Researcher: The target is an HdeA/HdeB family protein from Rhodobacterales: MTRIALALLLLATPALAQETKEASCGYQAQVIRAIQEARMDRVKLRDVMKVIVASNPPWPANYSKAIPTYAPWVYDQKMRDLRKTDLGTSFEQQCLEQWELIQEQQKQLGN

The starting binder is a nanobody, numbered sequentially along its chain: QVQLQESGGGLVQAGGSLRLSCAASGNTLGIIFRGWYRQAPGKEREFVAGILMSQPSYADSVKGRFTISRDNAKNTVYLQMNSLKPEDTAVYYCAAFSFPELDFYWGQGTQVTVSS

This is the structural model for those sequences.
């Protein structure tokens, strides 16, 4: 008589206390793309946070805090450029570069 | 845990200029946005200008008149305000946003008054 022990695969959720800059910048790029879509849909700047949060976005919920900061930059773009440019890809690249610049600045100030 | 200190506000006649400064102190690791908002009496706080990842942005009402810049060695951002109009009268707030904490930081505000 074979006893099937149902091994509960407790995938110990790794304590993801820190996200990598690559993961963080990827989520931020998703936020940028959602803002770009809202702008192209003519959502007013003052409403963009509420509209995006109500859509149940796929990123970790705390990244939605960035919307008031990022939206003015996206809304400053010309509509012509928004229709032909993926701002999320360029923002991801800048996010990675800015993270490196901040780390380098911290070394110079700290030592 | 970022502290922001504004300076440079005051009274100026229409057509004049002012330069606002905002020095940041504390842990500035991950600060990806620095900028300026303003609030006139009876109005909502509105975006004026900001630098996000080294990219400046401006509200339409200030384009061509205001310039944002920064000095990273001093942890300071500047708002050069030229060709001031009475409708620019407001309390100007410095702001910063940090990552990965997603924290928004505000200064205490500095009054700018433009007389006609």
């Amino acid at each position: 008589m074979t006893r099937i022990a149902l091994a509960l695969l407790l995938l110990a959720t790794p304590a993801l206390a820190q996200e990598t800059k690559e993961a963080s910048c990827g989520y931020q790029a998703q936020v940028i793309r959602a803002i770009q879509e809202a702008r192209m849909d003519r959502v007013k700047l003052r409403d963009v946070m509420k509209v995006i949060v109500a859509s149940n976005p796929p990123w970790p919920a705390n990244y939605s805090k960035a919307i008031p900061t990022y939206a003015p930059w996206v809304y400053d773009q010309k509509m012509r450029d928004l229709r032909k440019t993926d701002l999320g890809t360029s923002f991801e690249q800048q996010c990675l570069e800015q993270w490196e610049l901040i780390q380098e600045q911290q070394k110079q100030l700290g030592n | 845990q970022v502290q922001l200190q504004e300076s440079g506000g005051g009274l100026v006649q229409a057509g004049g200029s002012l330069r606002l400064s905002c020095a940041a102190s504390g842990n500035t690791l991950g600060i990806i946005f620095r900028g300026w908002y303003r609030q006139a009496p009876g109005k909502e706080r509105e975006f004026v200008a900001g630098i996000l990842m080294s990219q400046p942005s401006y509200a339409d009402s200030v384009k061509g008149r205001f310039t944002i810049s920064r000095d990273n060695a001093k942890n300071t951002v500047y708002l050069q305000m030229n060709s001031l109009k009475p409708e620019d009268t407001a309390v100007y707030y410095c702001a910063a946003f940090s990552f990965p904490e997603l924290d928004f930081y505000w200064g205490q505000g500095t009054q700018v008054t433009v007389s006609s």

Where does it sit?

Modeller: On a helical surface. CDR1 meets the target's T69, Y70, Q98 and I102, CDR2 lies against W73, D76 and F91, and CDR3 reaches Q28, N62, Y63, K65, A66, T69 and W99. All structures and outcomes here are predictions from a structural model, plausible but never measured. Each trial mutates the nanobody and is compared with the incumbent, the best design so far.

Researcher: What does I31H/E101D do?

Modeller: It is predicted to be strongly deleterious, leaving no reliable pose. I31 in CDR1 has no lasting target contact, and E101 in CDR3 only grazes the target's K65, so the contacts don't explain the loss.

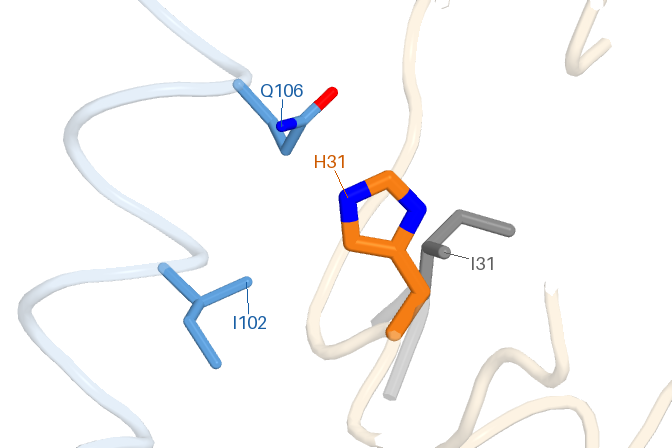
I31H near the target's I102 and Q106, with the old side chain gray, the new one orange and target residues blue. Only one of the repeated predictions is pictured each time, with dashes for its possible hydrogen bonds; the text counts only contacts that most of the models share.

Researcher: And G30L, in CDR1?

Modeller: A predicted loss. The glycine just brushes the target's I102, whereas leucine rests on both I102 and W99. But the binder's P100 loses its contact with W99, so the added bulk may compete with CDR3.

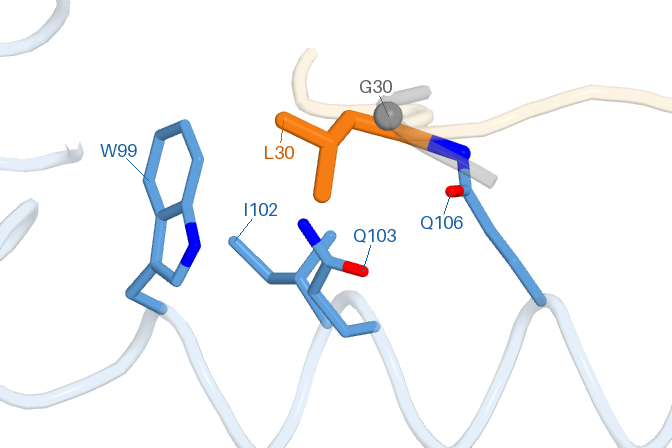
G30L with the target's W99, I102, Q103 and Q106.

Researcher: How does L52M/F97A fare?

Modeller: It is a large predicted loss, and the nanobody cannot be placed with confidence. L52 in CDR2 normally nestles among the target's Y70, W73 and F91, while F97 in CDR3 covers K65, A66 and T69. Alanine plausibly leaves a hole, but the methionine could also be responsible.

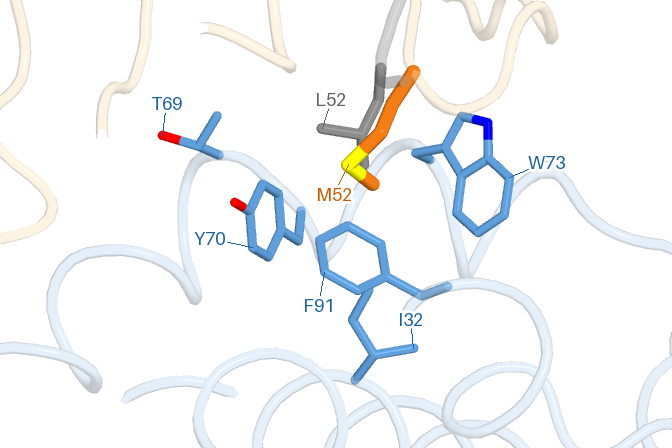
L52M with the target's I32, T69, Y70, W73 and F91.

Researcher: What about L29I/L52M/F99Y/E101Q?

Modeller: The set is predicted to be strongly deleterious, with an uncertain pose. Besides L52 and the peripheral E101, it alters L29 in CDR1, which touches the target's I102, and F99 in CDR3, which lies against Q28 and W99. L52M recurs, but is not tested alone.

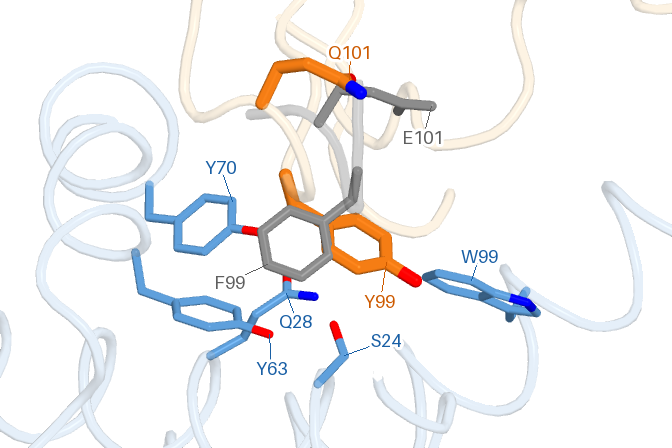
F99Y/E101Q laid onto the earlier design's pose, with the target's S24, Q28, Y63, Y70 and W99.

Researcher: And L29M/F33I/Y58L/F99L?

Modeller: Again a large predicted loss, with no dependable placement. Alongside L29 and F99, it replaces F33, which rests on the target's T69, and Y58, whose backbone hydrogen-bonds to D76. Trading flat rings for aliphatic side chains may spoil the fit, though no single mutation can be blamed.

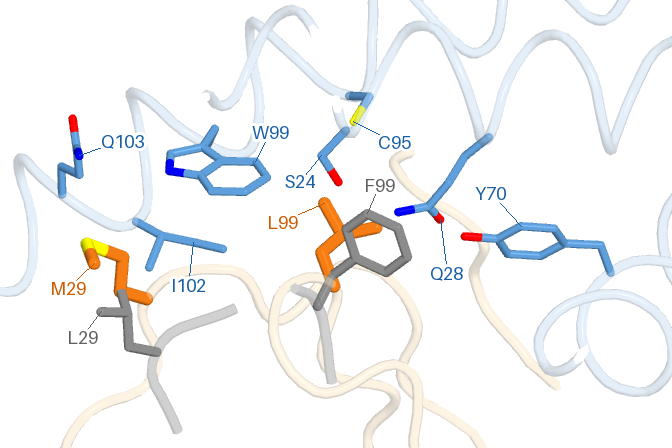
F99L/L29M with the target's S24, Q28, Y70, C95, W99, I102 and Q103.

Researcher: What happens with P100V, in CDR3?

Modeller: It is predicted to be strongly beneficial and becomes the incumbent. Valine keeps proline's contact with the target's W99. Nearby, the binder's F97 now reaches Y70, and the backbone of F99 hydrogen-bonds to Q28. Removing proline's ring probably lets the loop settle more closely while keeping a small hydrophobic group on the tryptophan.

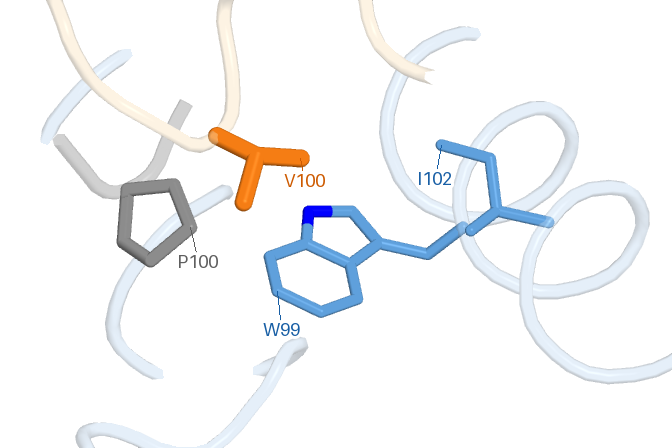
P100V with the target's W99 and I102.

Researcher: And L102R, in the same loop?

Modeller: A large predicted loss, with no trustworthy pose. Leucine sits against the target's N62 and Y63. A long, charged arginine may fit that spot poorly, especially with the target's positive K65 nearby.

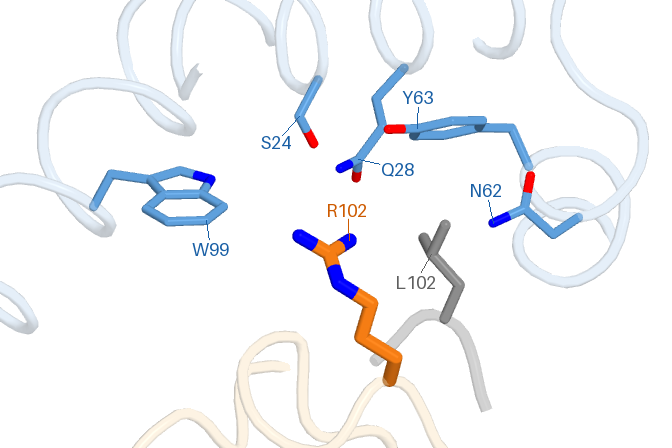
L102R laid onto the earlier design's pose, with the target's S24, Q28, N62, Y63 and W99.

Researcher: What does L52F/Y58R do to CDR2?

Modeller: The pair is predicted to be deleterious. Phenylalanine adds the target's T69 and F91 to leucine's Y70 and W73, while arginine, like the tyrosine, only skims D76. The binder's I32 shifts from Y70 to F91, and L102 replaces F99 against Q28. The larger ring may be displacing its neighbours.

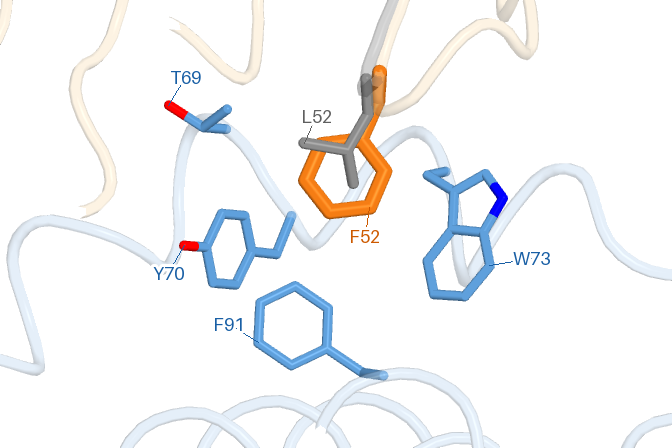
L52F with the target's T69, Y70, W73 and F91.

Researcher: How about F33E/M53F/S54T/F97W?

Modeller: A predicted gain, and all are carried forward. W97 covers the same target residues as phenylalanine and adds a hydrogen bond to Y70, which an indole NH can supply. E33 stays on T69, F53 keeps methionine's contacts with F91 and Q94, and position 54 still has no stable partner.

In CDR1, N27 gains a hydrogen bond to the target's Q105, and L29 touches I102 and bonds to Q98 through its backbone. The binder's Y37 loses a hydrogen bond to P68, and F99 its packing against Q28. The tryptophan is an appealing explanation, but is not isolated.

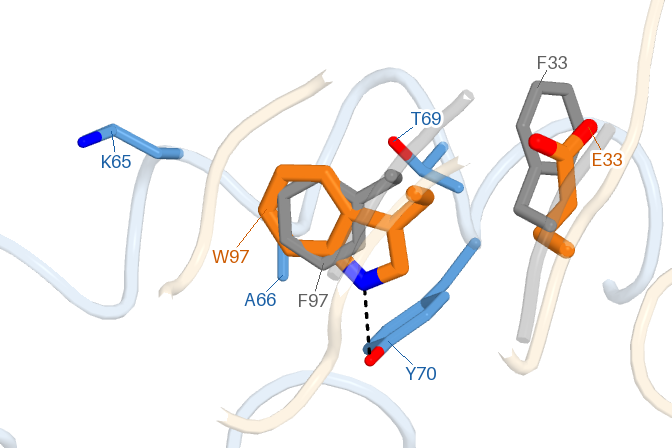
F97W/F33E with the target's K65, A66, T69 and Y70.

Researcher: And E33F/F53M/Q55S/S57T?

Modeller: That is predicted to be deleterious. F33 still meets the target's T69, M53 trades F91 for Q98, S55 largely lets go of W73, and T57 extends from D76 to P72 and W73. The binder's Y37 regains its bond, but the recent N27 and L29 contacts vanish. Since W97 remains, the residues at 33 or 53 may matter too.

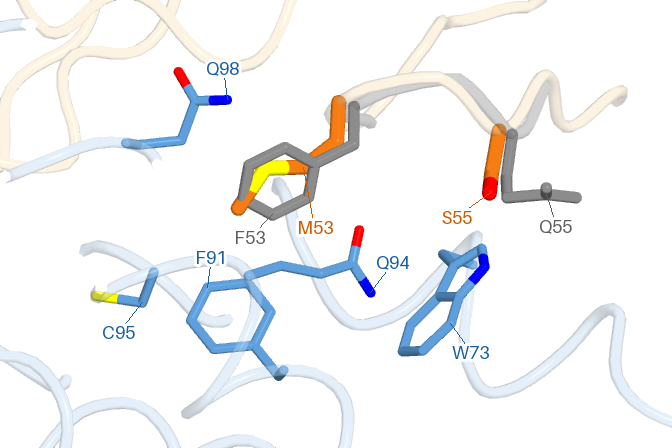
F53M/Q55S with the target's W73, F91, Q94, C95 and Q98.

Researcher: What does Q55S do alone?

Modeller: It is predicted to be neutral, so the incumbent stays. Glutamine lies against the target's W73 and the shorter serine hardly reaches it, suggesting that this contact contributes little.

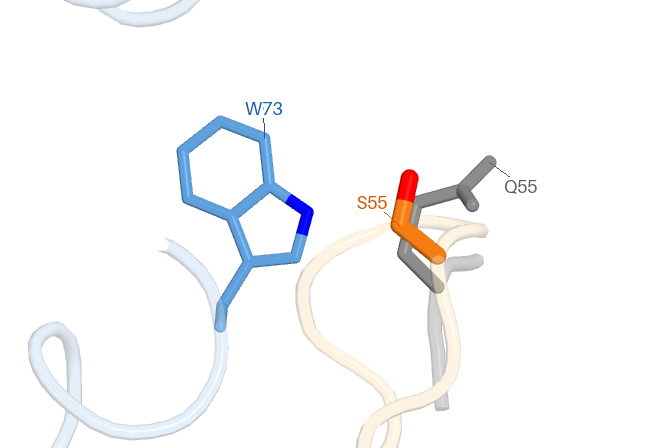
Q55S with the target's W73.

Researcher: And Q55S/S98D?

Modeller: No appreciable change is predicted. Serine does contact the target's W73 this time. Position 98 in CDR3 has no persistent partner as serine or aspartate, which may be why the charge is tolerated.

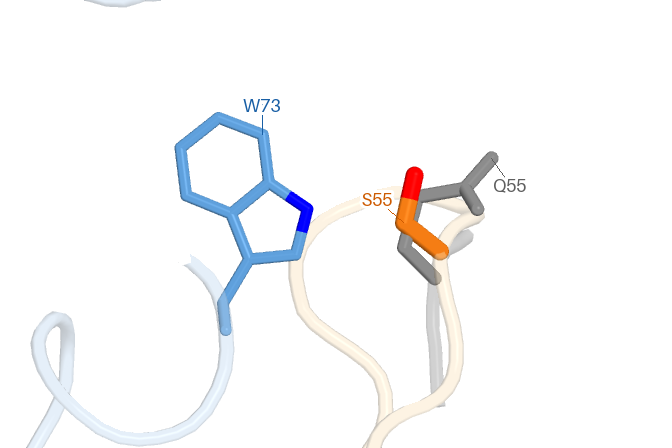
Q55S beside the target's W73.

Researcher: What comes of S57H/F104T?

Modeller: A predicted gain, giving a new incumbent. In CDR2, serine touches only the target's D76, whereas histidine also spans P72 and W73, offering a polar ring to a partly aromatic, partly acidic patch. In CDR3, threonine gives up most of phenylalanine's contact with T69. Either mutation could supply the benefit.

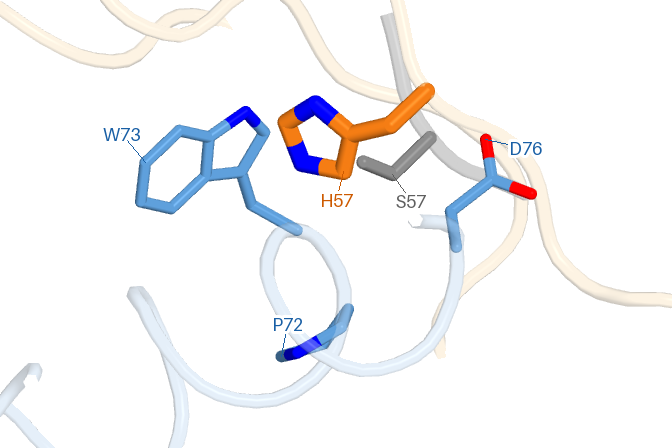
S57H with the target's P72, W73 and D76.

Researcher: And L52K/F99I?

Modeller: This pair is predicted to be deleterious. Lysine retains the target's Y70 and W73 and adds F91, but puts a charge among aromatic rings. I99 keeps the backbone bond to Q28 and the C95 contact and gains F91, yet loses Q98, W99 and I102. The binder's E33 and Q55 also lose their packing. Both a buried charge and a missing ring are plausible costs.

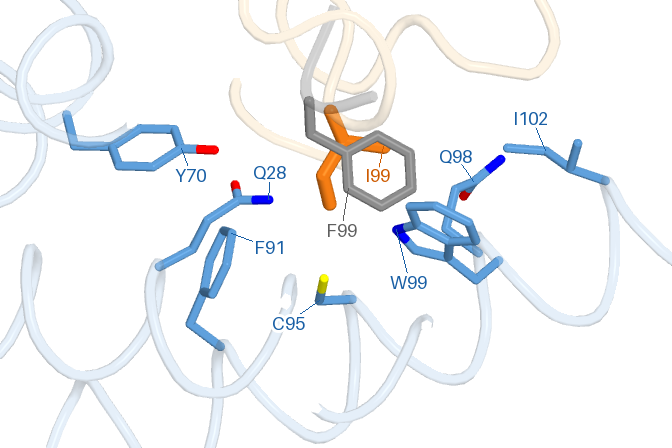
F99I with the target's Q28, Y70, F91, C95, Q98, W99 and I102.

Researcher: How does Q55S/H57S/S98D/E101T compare?

Modeller: It is predicted to be neutral. S55 loses glutamine's hydrogen bond to the target's W73, S57 retreats to D76, and positions 98 and 101 remain without steady partners. CDR1 loses its links to Q98, L101 and Q105. Meanwhile the binder's D103 forms a salt bridge with K65 and F53 reaches Q98, perhaps compensating. H57 therefore looks dispensable in this setting.

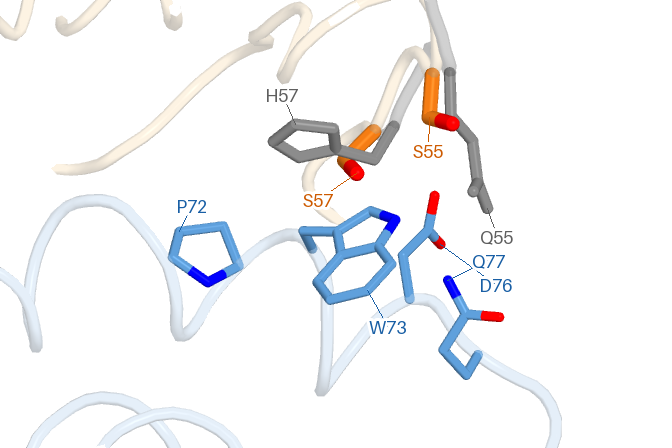
H57S/Q55S with the target's P72, W73, D76 and Q77.

Researcher: What about E33P, in CDR1?

Modeller: A predicted loss. Proline gives up glutamate's contact with the target's T69, and the loop's links to Q98, L101 and Q105 disappear, although the binder's F53 gains Q98. Those links also go in the preceding neutral trial, so the missing T69 contact or proline's backbone constraint may matter more.

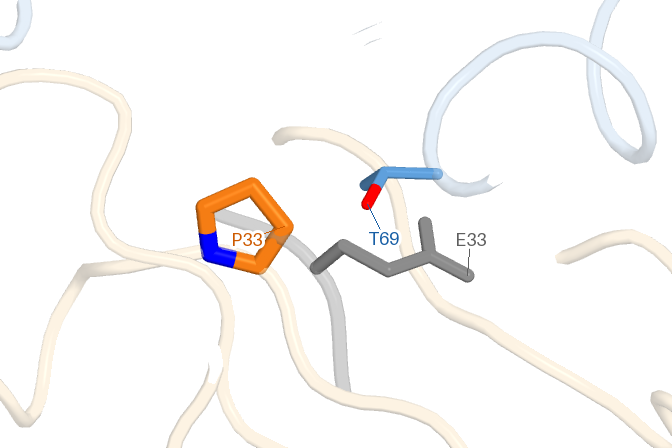
E33P with the target's T69.

Researcher: And Y58H, in CDR2?

Modeller: It is predicted to be neutral and is not kept. The hydrogen bond to the target's D76 comes from the backbone, so histidine preserves it. The binder's D60 comes close to D76, pairing like charges without an evident net cost.

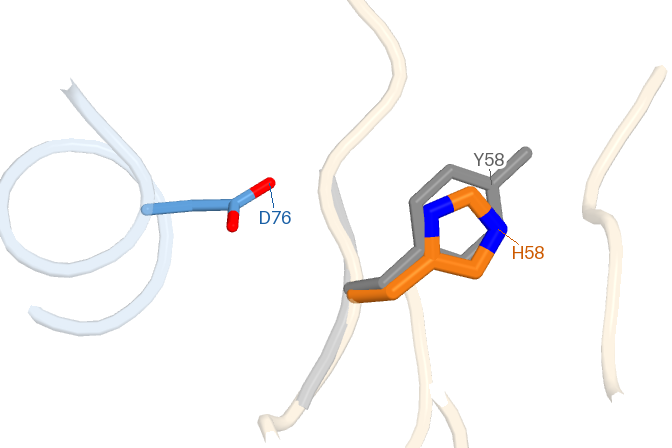
Y58H with the target's D76.

Researcher: Which design is best overall?

Modeller: The one carrying F33E/M53F/S54T/S57H/F97W/P100V/F104T, a large predicted gain over the start with a confidently modelled interface: QVQLQESGGGLVQAGGSLRLSCAASGNTLGIIERGWYRQAPGKEREFVAGILFTQPHYADSVKGRFTISRDNAKNTVYLQMNSLKPEDTAVYYCAAWSFVELDTYWGQGTQVTVSS

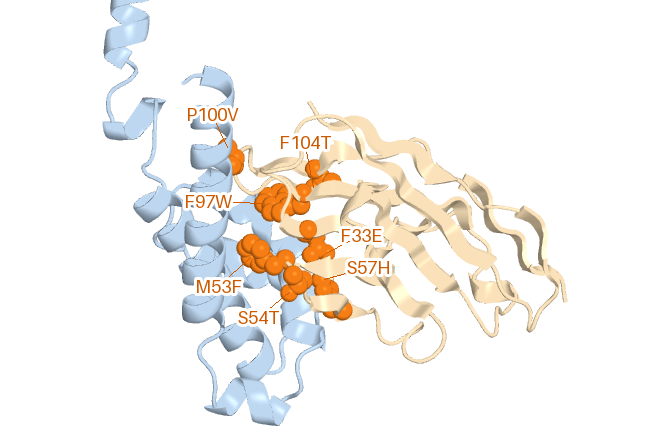
The whole final complex, with the target pale blue, the binder pale orange and side chains that differ from the start as orange spheres.

Researcher: What does this target want from a binder?

Modeller: The predictions favor a close hydrophobic fit edged with hydrogen bonds. In CDR3, the clearest preference is valine over proline at 100, against the target's W99. The best design also has tryptophan at 97 over K65, A66, T69 and Y70, phenylalanine at 99 against C95, Q98, W99 and I102, and leucine at 102 beside N62 and Y63.

In CDR2, they favor keeping leucine at 52 against the target's Y70 and W73, although every replacement comes with other mutations. The binder's F53 on F91 and E33 on T69 belong to an improving set. The target's D76 pairs with the backbone of position 58 and the framework's K63. Binder positions 55 and 98 look tolerant, as does histidine at 58.

The predictions argue against leucine at 30, proline at 33 and arginine at 102, and less certainly against charge at 52 or losing the rings at 97 and 99. Extra contact at one position is no guarantee of a predicted gain when neighbouring residues lose theirs.